Side-chain replacements in a minibinder against a Drosophila protein

The target was the kappaPI-actitoxin-Avd3c-like protein from Drosophila, possibly a single domain of it.

Target sequence: MKLILILACLALYLAHTQAQVRYCRGAAAFDFTQCFGFRDSGITSPVCRSRSNNNMWWFDTRDRTCKQFAYLGCLGNFNRFCTRGDCEIRCRR

Starting binder sequence: SEEQMMLFAMALEVAIIYKEAKRDLARLRAEGGGHEKEKREYEELIRKAEEKLEAYRKQNPEMVDAVVAAVEAAD

Modelled complex:
């Protein structure tokens, strides 16, 4: 179990660095997302700007809609989605 | 468990950024004066990453410590 977790971590680390081909810039790790938490654009720095995406979406529990926001590239929370449709499918069902 | 997989993903994402930010800040400091805006940005990124990792660690200290260690060991 522990060796499997270590190998999985390394494999996912490498896949994460290459995941931008399958996901958008700024996508949550492993496409894990959450439908709660207030919009969080995260934080910027030189390393973060290559991960930034001005066209991301978050689910607003106050009115239960998906809204656009600009993600700065680092940190934030997993209430961020690559497209409006993905946000709606996962959160408005 | 799904909750533990989500925690793993969150900790991994933060751990990667934490390692990169520390490396980059150390490089900027070694270059001497200048780049004060970037240094402040990295310092704040590091502080916030540490806060997030500590919060995640409270939920599962063994797993989060292993994630951080694995990321620090990776090339």
């Amino acid at each position: 179990m522990k060796l499997i977790l270590i190998l999985a971590c390394l494999a996912l680390y490498l896949a994460h660095t290459q995941a931008q081909v399958r996901y958008c810039r700024g996508a949550a790790a492993f496409d894990f997302t959450q439908c709660f938490g207030f919009r969080d654009s995260g934080i910027t720095s030189p390393v973060c700007r290559s991960r930034s995406n001005n066209n991301m979406w978050w689910f607003d529990t106050r009115d239960r809609t998906c809204k656009q926001f600009a993600y700065l590239g680092c940190l934030g929370n997993f209430n961020r989605f690559c497209t409006r449709g993905d946000c709606e499918i996962r959160c408005r069902r | 468990s799904e909750e533990q997989m989500m925690l793993f993903a969150m900790a991994l994402e933060v751990a990667i950024i934490y390692k990169e930010a520390k490396r980059d800040l150390a490089r900027l400091r070694a270059e001497g004066g200048g780049h004060e805006k970037e240094k402040r940005e990295y310092e704040e990124l590091i502080r916030k990453a540490e806060e997030k990792l500590e919060a995640y660690r409270k939920q599962n200290p063994e797993m989060v410590d292993a994630v951080v260690a694995a990321v620090e060991a990776a090339d």

All structures and effects on binding described here came from a structure prediction model, with none measured in a laboratory.

The first mutant had tyrosine in place of Asp24, in the binder's first helix. This variant was predicted to lose affinity. Aspartate had only grazed the target's Val47, whereas the ring rested against it, but the binder's Glu41 and Tyr42 both lost touch with the target's Ser45. A larger side chain may have gained its contact at its neighbours' expense. The starting design remained the parent, the best design so far and the basis for comparison.

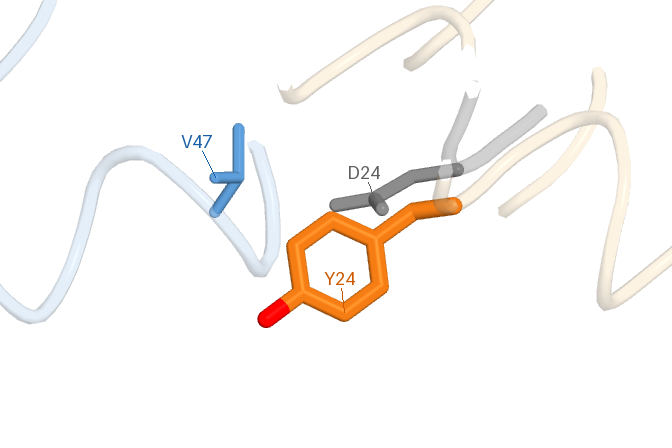
Tyrosine in place of Asp24 near the target's Val47, with the old side chain gray, the new one orange and target residues blue. Dashes in these pictures mark polar contacts in a single prediction; the description keeps to bonds found in a majority of the models.

The next mutant had glutamate in place of Ile16 and leucine in place of Tyr42, in the first and second helices respectively. On this prediction, the pair would make binding stronger. Glu16 still lay against the target's Tyr13 and added a salt bridge to its Arg51, which isoleucine could not offer. Leu42 stayed on the target's Pro46 and Val47 but gave up tyrosine's contact with Ser45 and its hydrogen bond to the Val47 backbone. The new charge pair was a plausible source of the gain, although the replacements were not separated. Both were carried into the new parent.

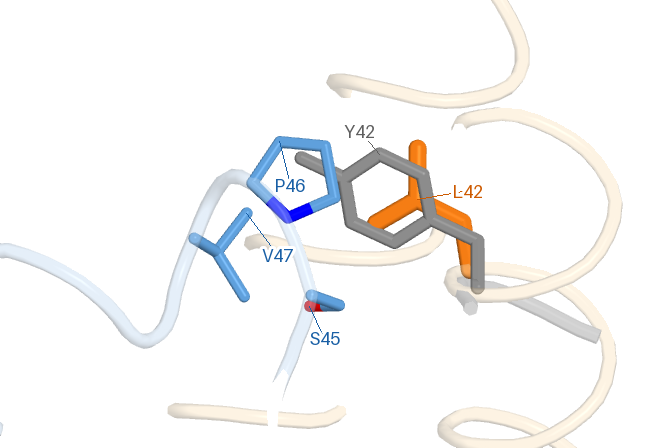
Leucine in place of Tyr42, with the target's Ser45, Pro46 and Val47.

Phenylalanine was then put in place of Leu45, in the second helix. Predicted binding, given this replacement, dropped. Leucine had sat against the target's Ile43, Cys74 and Leu75, and the ring also reached Ser45, Val47 and Cys48. However, the binder's Asp24 and Leu42 came away from Val47, and its Glu41 from Ser45, suggesting that the ring crowded the site.

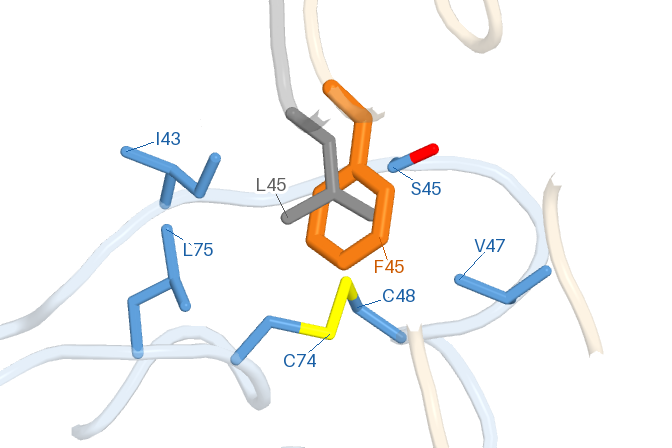
Phenylalanine in place of Leu45, among the target's Ile43, Ser45, Val47, Cys48, Cys74 and Leu75.

Another mutant combined leucine in place of Glu13 with valine in place of Glu16, both in the first helix. Should these be adopted, the target would be expected to be held far more weakly. In the parent, Glu13 had hydrogen-bonded to the backbone of the target's Ala29, touched Phe78 and paired with Arg80, while Glu16 had paired with Arg51. Hydrocarbon side chains can form neither hydrogen bonds nor salt bridges. The model could not place this mutant reliably, so its contacts were unknown.

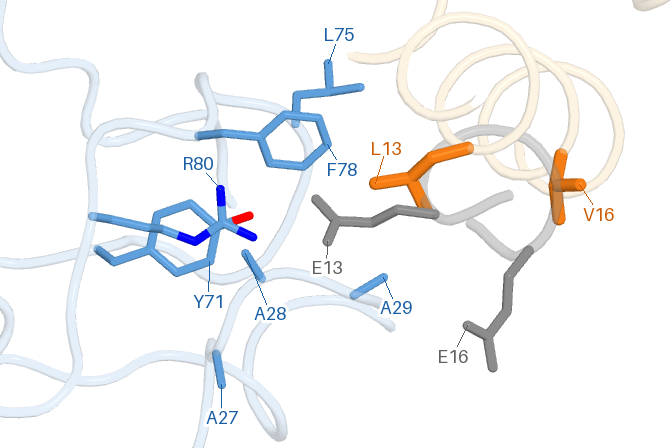
Leucine in place of Glu13 and valine in place of Glu16, with target residues including Ala29, Phe78 and Arg80.

The variant with glutamate in place of the binder's Leu12 lost affinity in the model. Leucine had nestled against the target's Tyr13, His16 and Phe30. Glutamate still touched Tyr13 and Phe30 and hydrogen-bonded to His16, but the binder's Glu16 left Tyr13 and its Leu45 left Ile43. One hydrogen bond probably could not repay the cost of drawing a charge out of water and onto an aromatic surface.

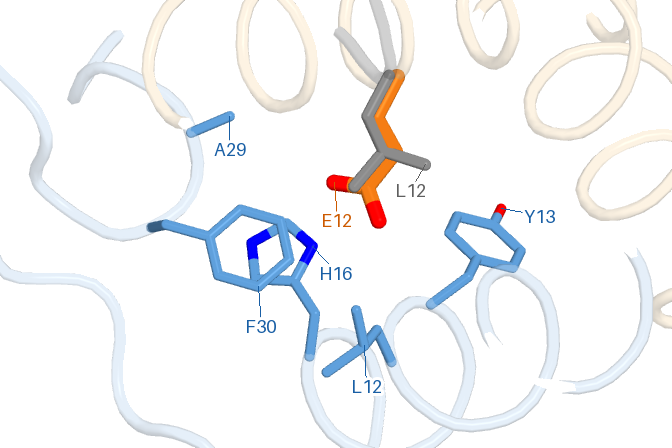
Glutamate in place of the binder's Leu12, with the target's Tyr13, His16 and Phe30.

Next came leucine in place of Ile17, together with phenylalanine in place of Leu45. On this prediction, they would make binding much weaker. Leu17 touched the target's Arg51 and Cys74, just as isoleucine had. The ring again spread onto Ser45 and Val47, while the binder's Val14, Asp24 and Glu41 each lost a contact. Phe45 alone had cost less, so the altered branching at position 17 probably added to the damage, though its own contacts did not show how.

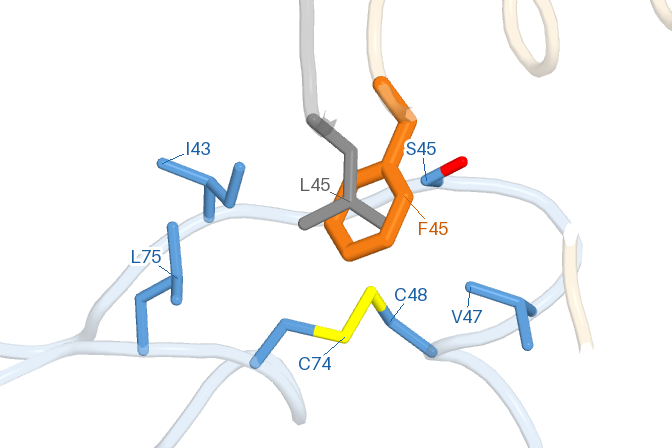
Phenylalanine in place of Leu45, with target residues including Ile43, Ser45, Val47 and Cys74.

A further mutant had glutamine in place of Met10 and methionine in place of Lys19, both in the first helix. Computed binding, given these replacements, rose. Glutamine, similar in length to methionine but polar, kept the contact with the target's Phe78. Lys19 had merely brushed the target's Tyr13, and Met19 found no lasting partner. These contacts did not explain the gain, and neither replacement could be credited alone. This mutant became the parent.

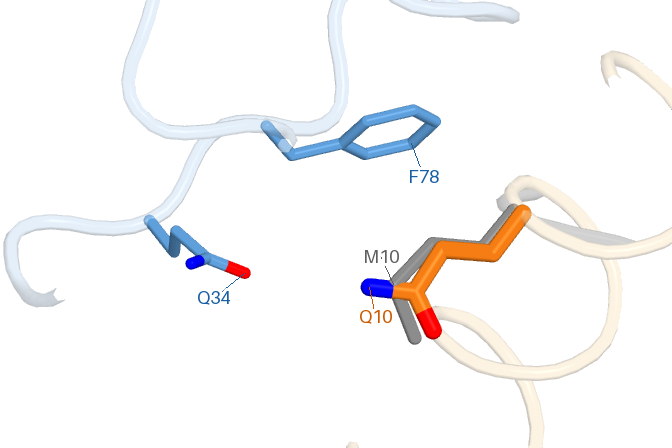
Glutamine in place of Met10, beside the target's Gln34 and Phe78.

Tyrosine in place of Ala21 was paired with phenylalanine in place of Ala49, in the first and second helices. Should both be adopted, the modelled hold on the target would be far weaker. The alanines had scarcely reached the target's Val47 and Leu75. Tyr21 now hydrogen-bonded to Ser45 and leaned on Val47, and Phe49 met Ile43 and Leu75. Yet the binder's Phe8, Val14 and Glu41 lost contacts with the target's Cys9, Leu75 and Ser45, respectively. The added bulk may have propped the surfaces apart.

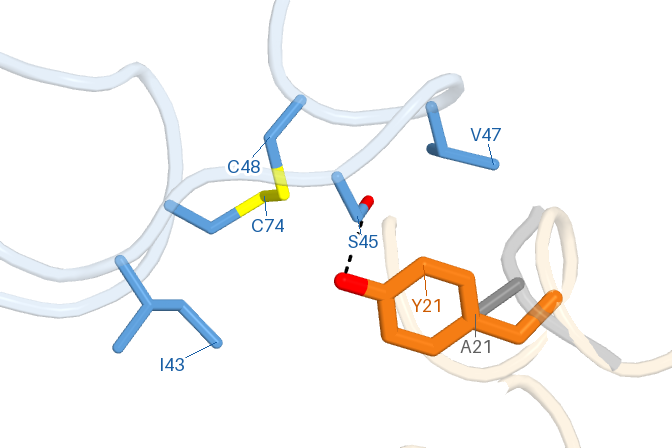
Tyrosine in place of Ala21, with target residues including Ser45 and Val47.

The variant with aspartate in place of Glu13 and glycine in place of Glu38 was predicted to lose affinity. Asp13 kept the hydrogen bond to the target's Ala29 backbone but, being one carbon shorter, no longer reached Phe78 or Arg80. The salt bridge from the binder's Glu16 to Arg51 also disappeared. Gly38, in the second helix, hardly met the target's Pro46. Charge without reach seemed insufficient at position 13, although the glycine may have contributed to the loss.

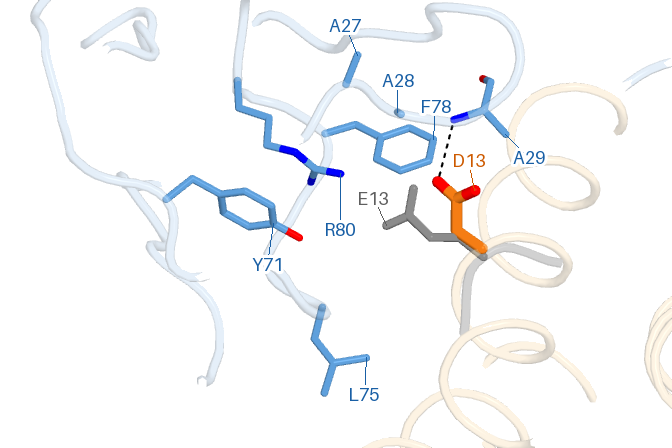
Aspartate in place of Glu13, with target residues including Ala29, Phe78 and Arg80.

Lysine was then tried in place of Glu13. On this prediction, it would make binding far weaker. The links to the target's Ala29, Phe78 and Arg80 vanished, and the lysine's positive charge lay near the target's Arg51. The binder's Ala9 also left Phe78. A salt bridge gained between the binder's Glu41 and the target's Arg49 did not compensate for what was probably repulsion on top of lost attraction.

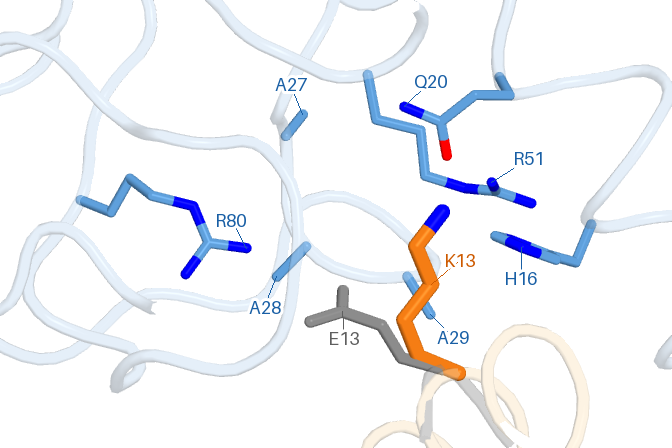
Lysine in place of Glu13, with target residues including Ala29, Arg51 and Arg80.

Predicted binding, given asparagine in place of Lys48 in the second helix, stayed about level. Both side chains touched the target's Ile43, although the binder's Leu45 lost that contact in the mutant. Lysine's charge and length appeared dispensable here, and the parent was unchanged.

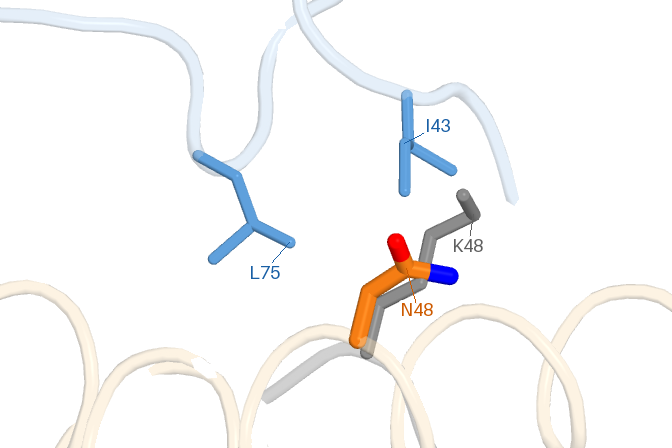
Asparagine in place of Lys48, near the target's Ile43 and Leu75.

Should arginine be adopted in place of Lys52, in the same helix, the target would be held about equally tightly, according to the model. Arginine kept the contact with the target's Leu75 and added a salt bridge to Asp40 and a hydrogen bond to the Gly76 backbone. Such bonds may bring little where water competes for the same groups. Lysine was retained.

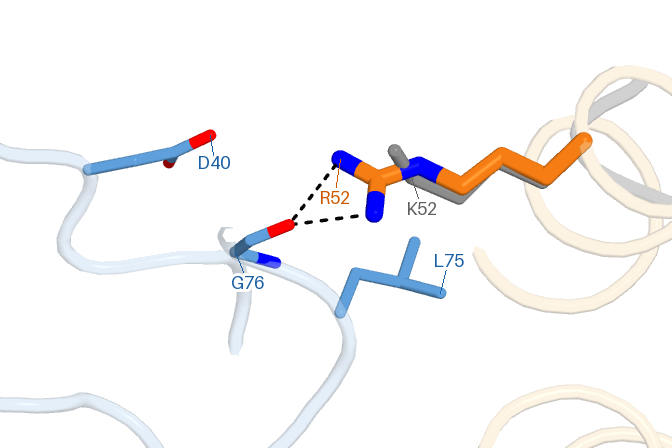
Arginine in place of Lys52, with the target's Asp40, Leu75 and Gly76.

The variant with glycine in place of Glu13 lost predicted affinity. With no side chain, the position lost its hold on the target's Ala29, Phe78 and Arg80, and the binder's Glu16 again parted from Arg51. Glycine also tends to destabilize helices. The loss was smaller than with lysine, consistent with a positive charge here being more harmful than an empty site.

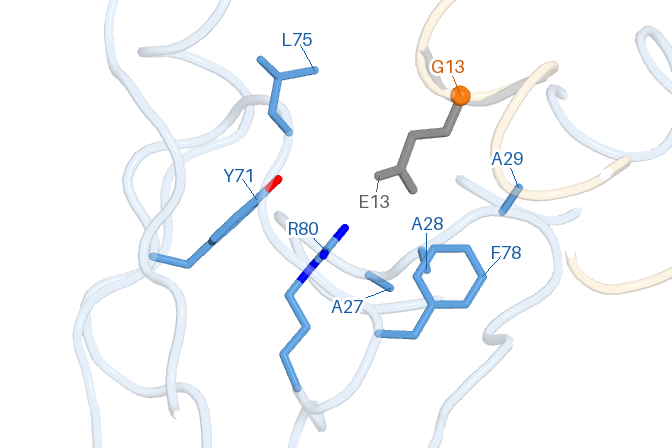
Glycine in place of Glu13, with target residues including Ala29, Phe78 and Arg80.

Isoleucine in place of Ala9, in the first helix, came with tyrosine in place of Lys52. On this prediction, the two would make binding much weaker. Alanine had fitted against the target's Phe32 and Phe78. Isoleucine also reached Phe30, but the binder's Phe8 and Leu12 both lost that ring, and Phe8 left Cys9 as well. Tyr52 simply kept the contact with the target's Leu75. Crowding at position 9 was the likelier cause, though it was not tested alone.

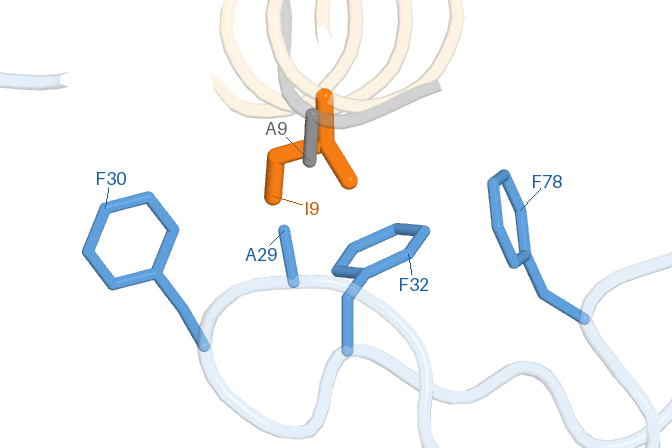
Isoleucine in place of Ala9, among the target's Ala29, Phe30, Phe32 and Phe78.

Modelled binding, given arginine in place of Glu38, stayed roughly level. Either side chain lay against the target's Pro46, and contact with Ser45 passed from the binder's Glu41 to its Leu45. Charge seemed to matter little beside the uncharged proline, and Glu38 stayed.

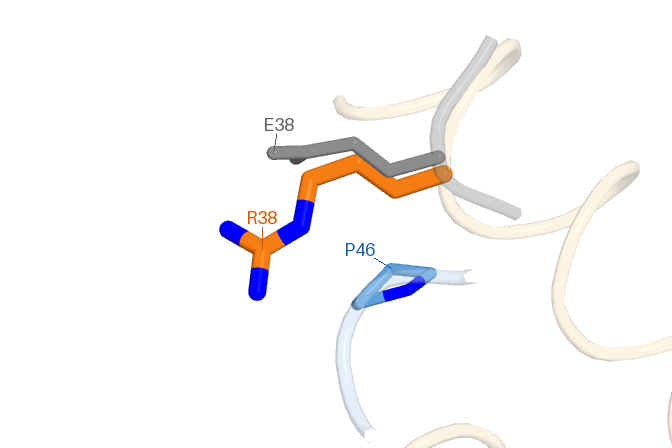
Arginine in place of Glu38, beside the target's Pro46.

Should glutamine be adopted in place of Lys52, the predicted hold on the target would be about the same. Lysine had rested on the target's Leu75, while glutamine only skimmed Leu75 and Gly76. Taken with the arginine mutant, this suggested that the position contributed little, and the parent stood.

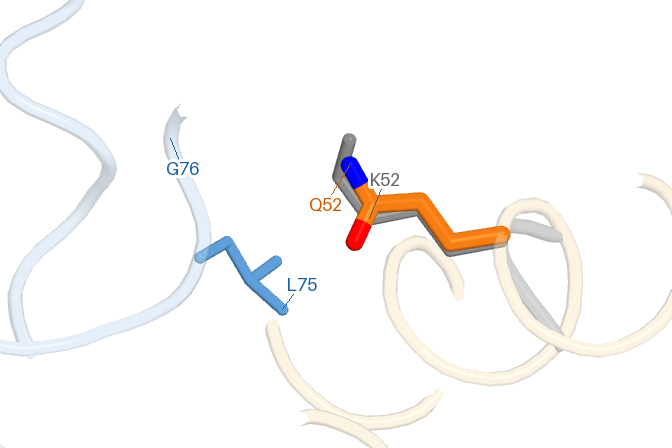
Glutamine in place of Lys52, near the target's Leu75 and Gly76.

The variant with glutamate in place of Leu42 was predicted to gain affinity. Glutamate kept leucine's contacts with the target's Pro46 and Val47 and added hydrogen bonds to Ser45 and the Val47 backbone. The binder's Glu41 gained contact with Pro46 and a salt bridge to Arg49, while its Leu45 traded Ile43 for Cys48. The carboxylate probably satisfied polar groups that leucine could not. This mutant became the parent.

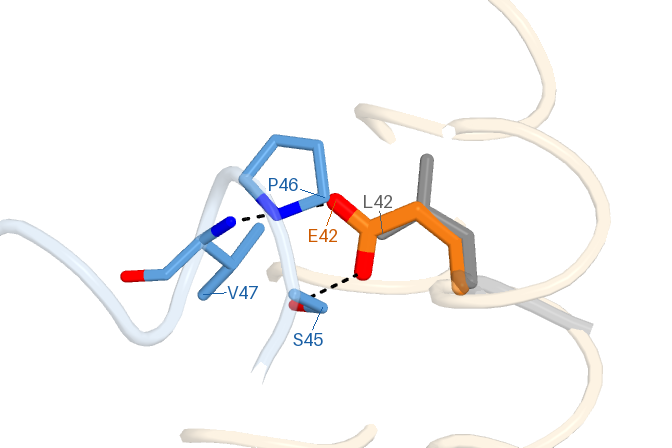
Glutamate in place of Leu42, with the target's Ser45, Pro46 and Val47.

Leucine was then put in place of Glu16. On this prediction, it would make binding weaker. Glutamate had touched the target's Tyr13, hydrogen-bonded to His16 and paired with Arg51, whereas leucine barely reached His16. The binder's Leu12 also lost Tyr13 and His16, and its Phe8 lost Cys9. This single replacement supported the earlier inference that an acidic side chain suited position 16, and the parent was kept.

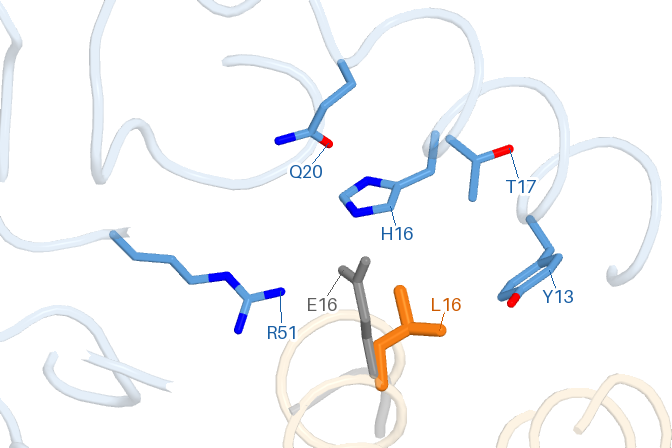
Leucine in place of Glu16, with target residues including Tyr13, His16 and Arg51.

The best design overall carried Gln10, Glu16, Met19 and Glu42. It was predicted to bind far better than the starting design, and its interface was modelled with confidence.

Final binder sequence: SEEQMMLFAQALEVAEIYMEAKRDLARLRAEGGGHEKEKREEEELIRKAEEKLEAYRKQNPEMVDAVVAAVEAAD

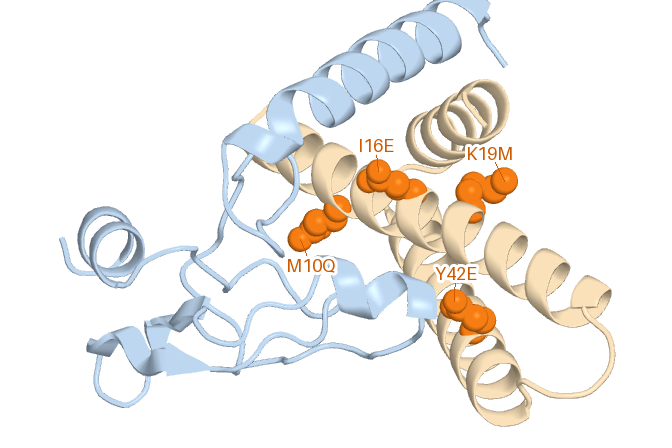
The final complex, with the target pale blue, the binder pale orange and side chains that differ from the start as orange spheres.

The predictions favored glutamates facing this target's arginines and backbone. The binder's Glu13 reached both Arg80 and the Ala29 backbone, and no mutant that replaced it did as well. Glu16 engaged the target's His16 and Arg51, and Glu42 bonded to Ser45 and the Val47 backbone. The binder's Glu20 and Glu41 also paired with Arg51 and Arg49, respectively, but were never varied.

Around these polar anchors, the predictions favored nonpolar side chains of modest size: the binder's Leu12 against the target's Tyr13 and Phe30, Leu45 against Cys74 and Leu75 and, on less direct evidence, Ile17 and a small Ala9. Binder positions 38, 48 and 52 tolerated other polar residues. The changes to avoid were a positive charge at 13, a carboxylate at 12, loss of the acid at 13 or 16, and aromatic bulk at 24, at 45, or at 21 and 49 together, where the contacts gained came with losses elsewhere.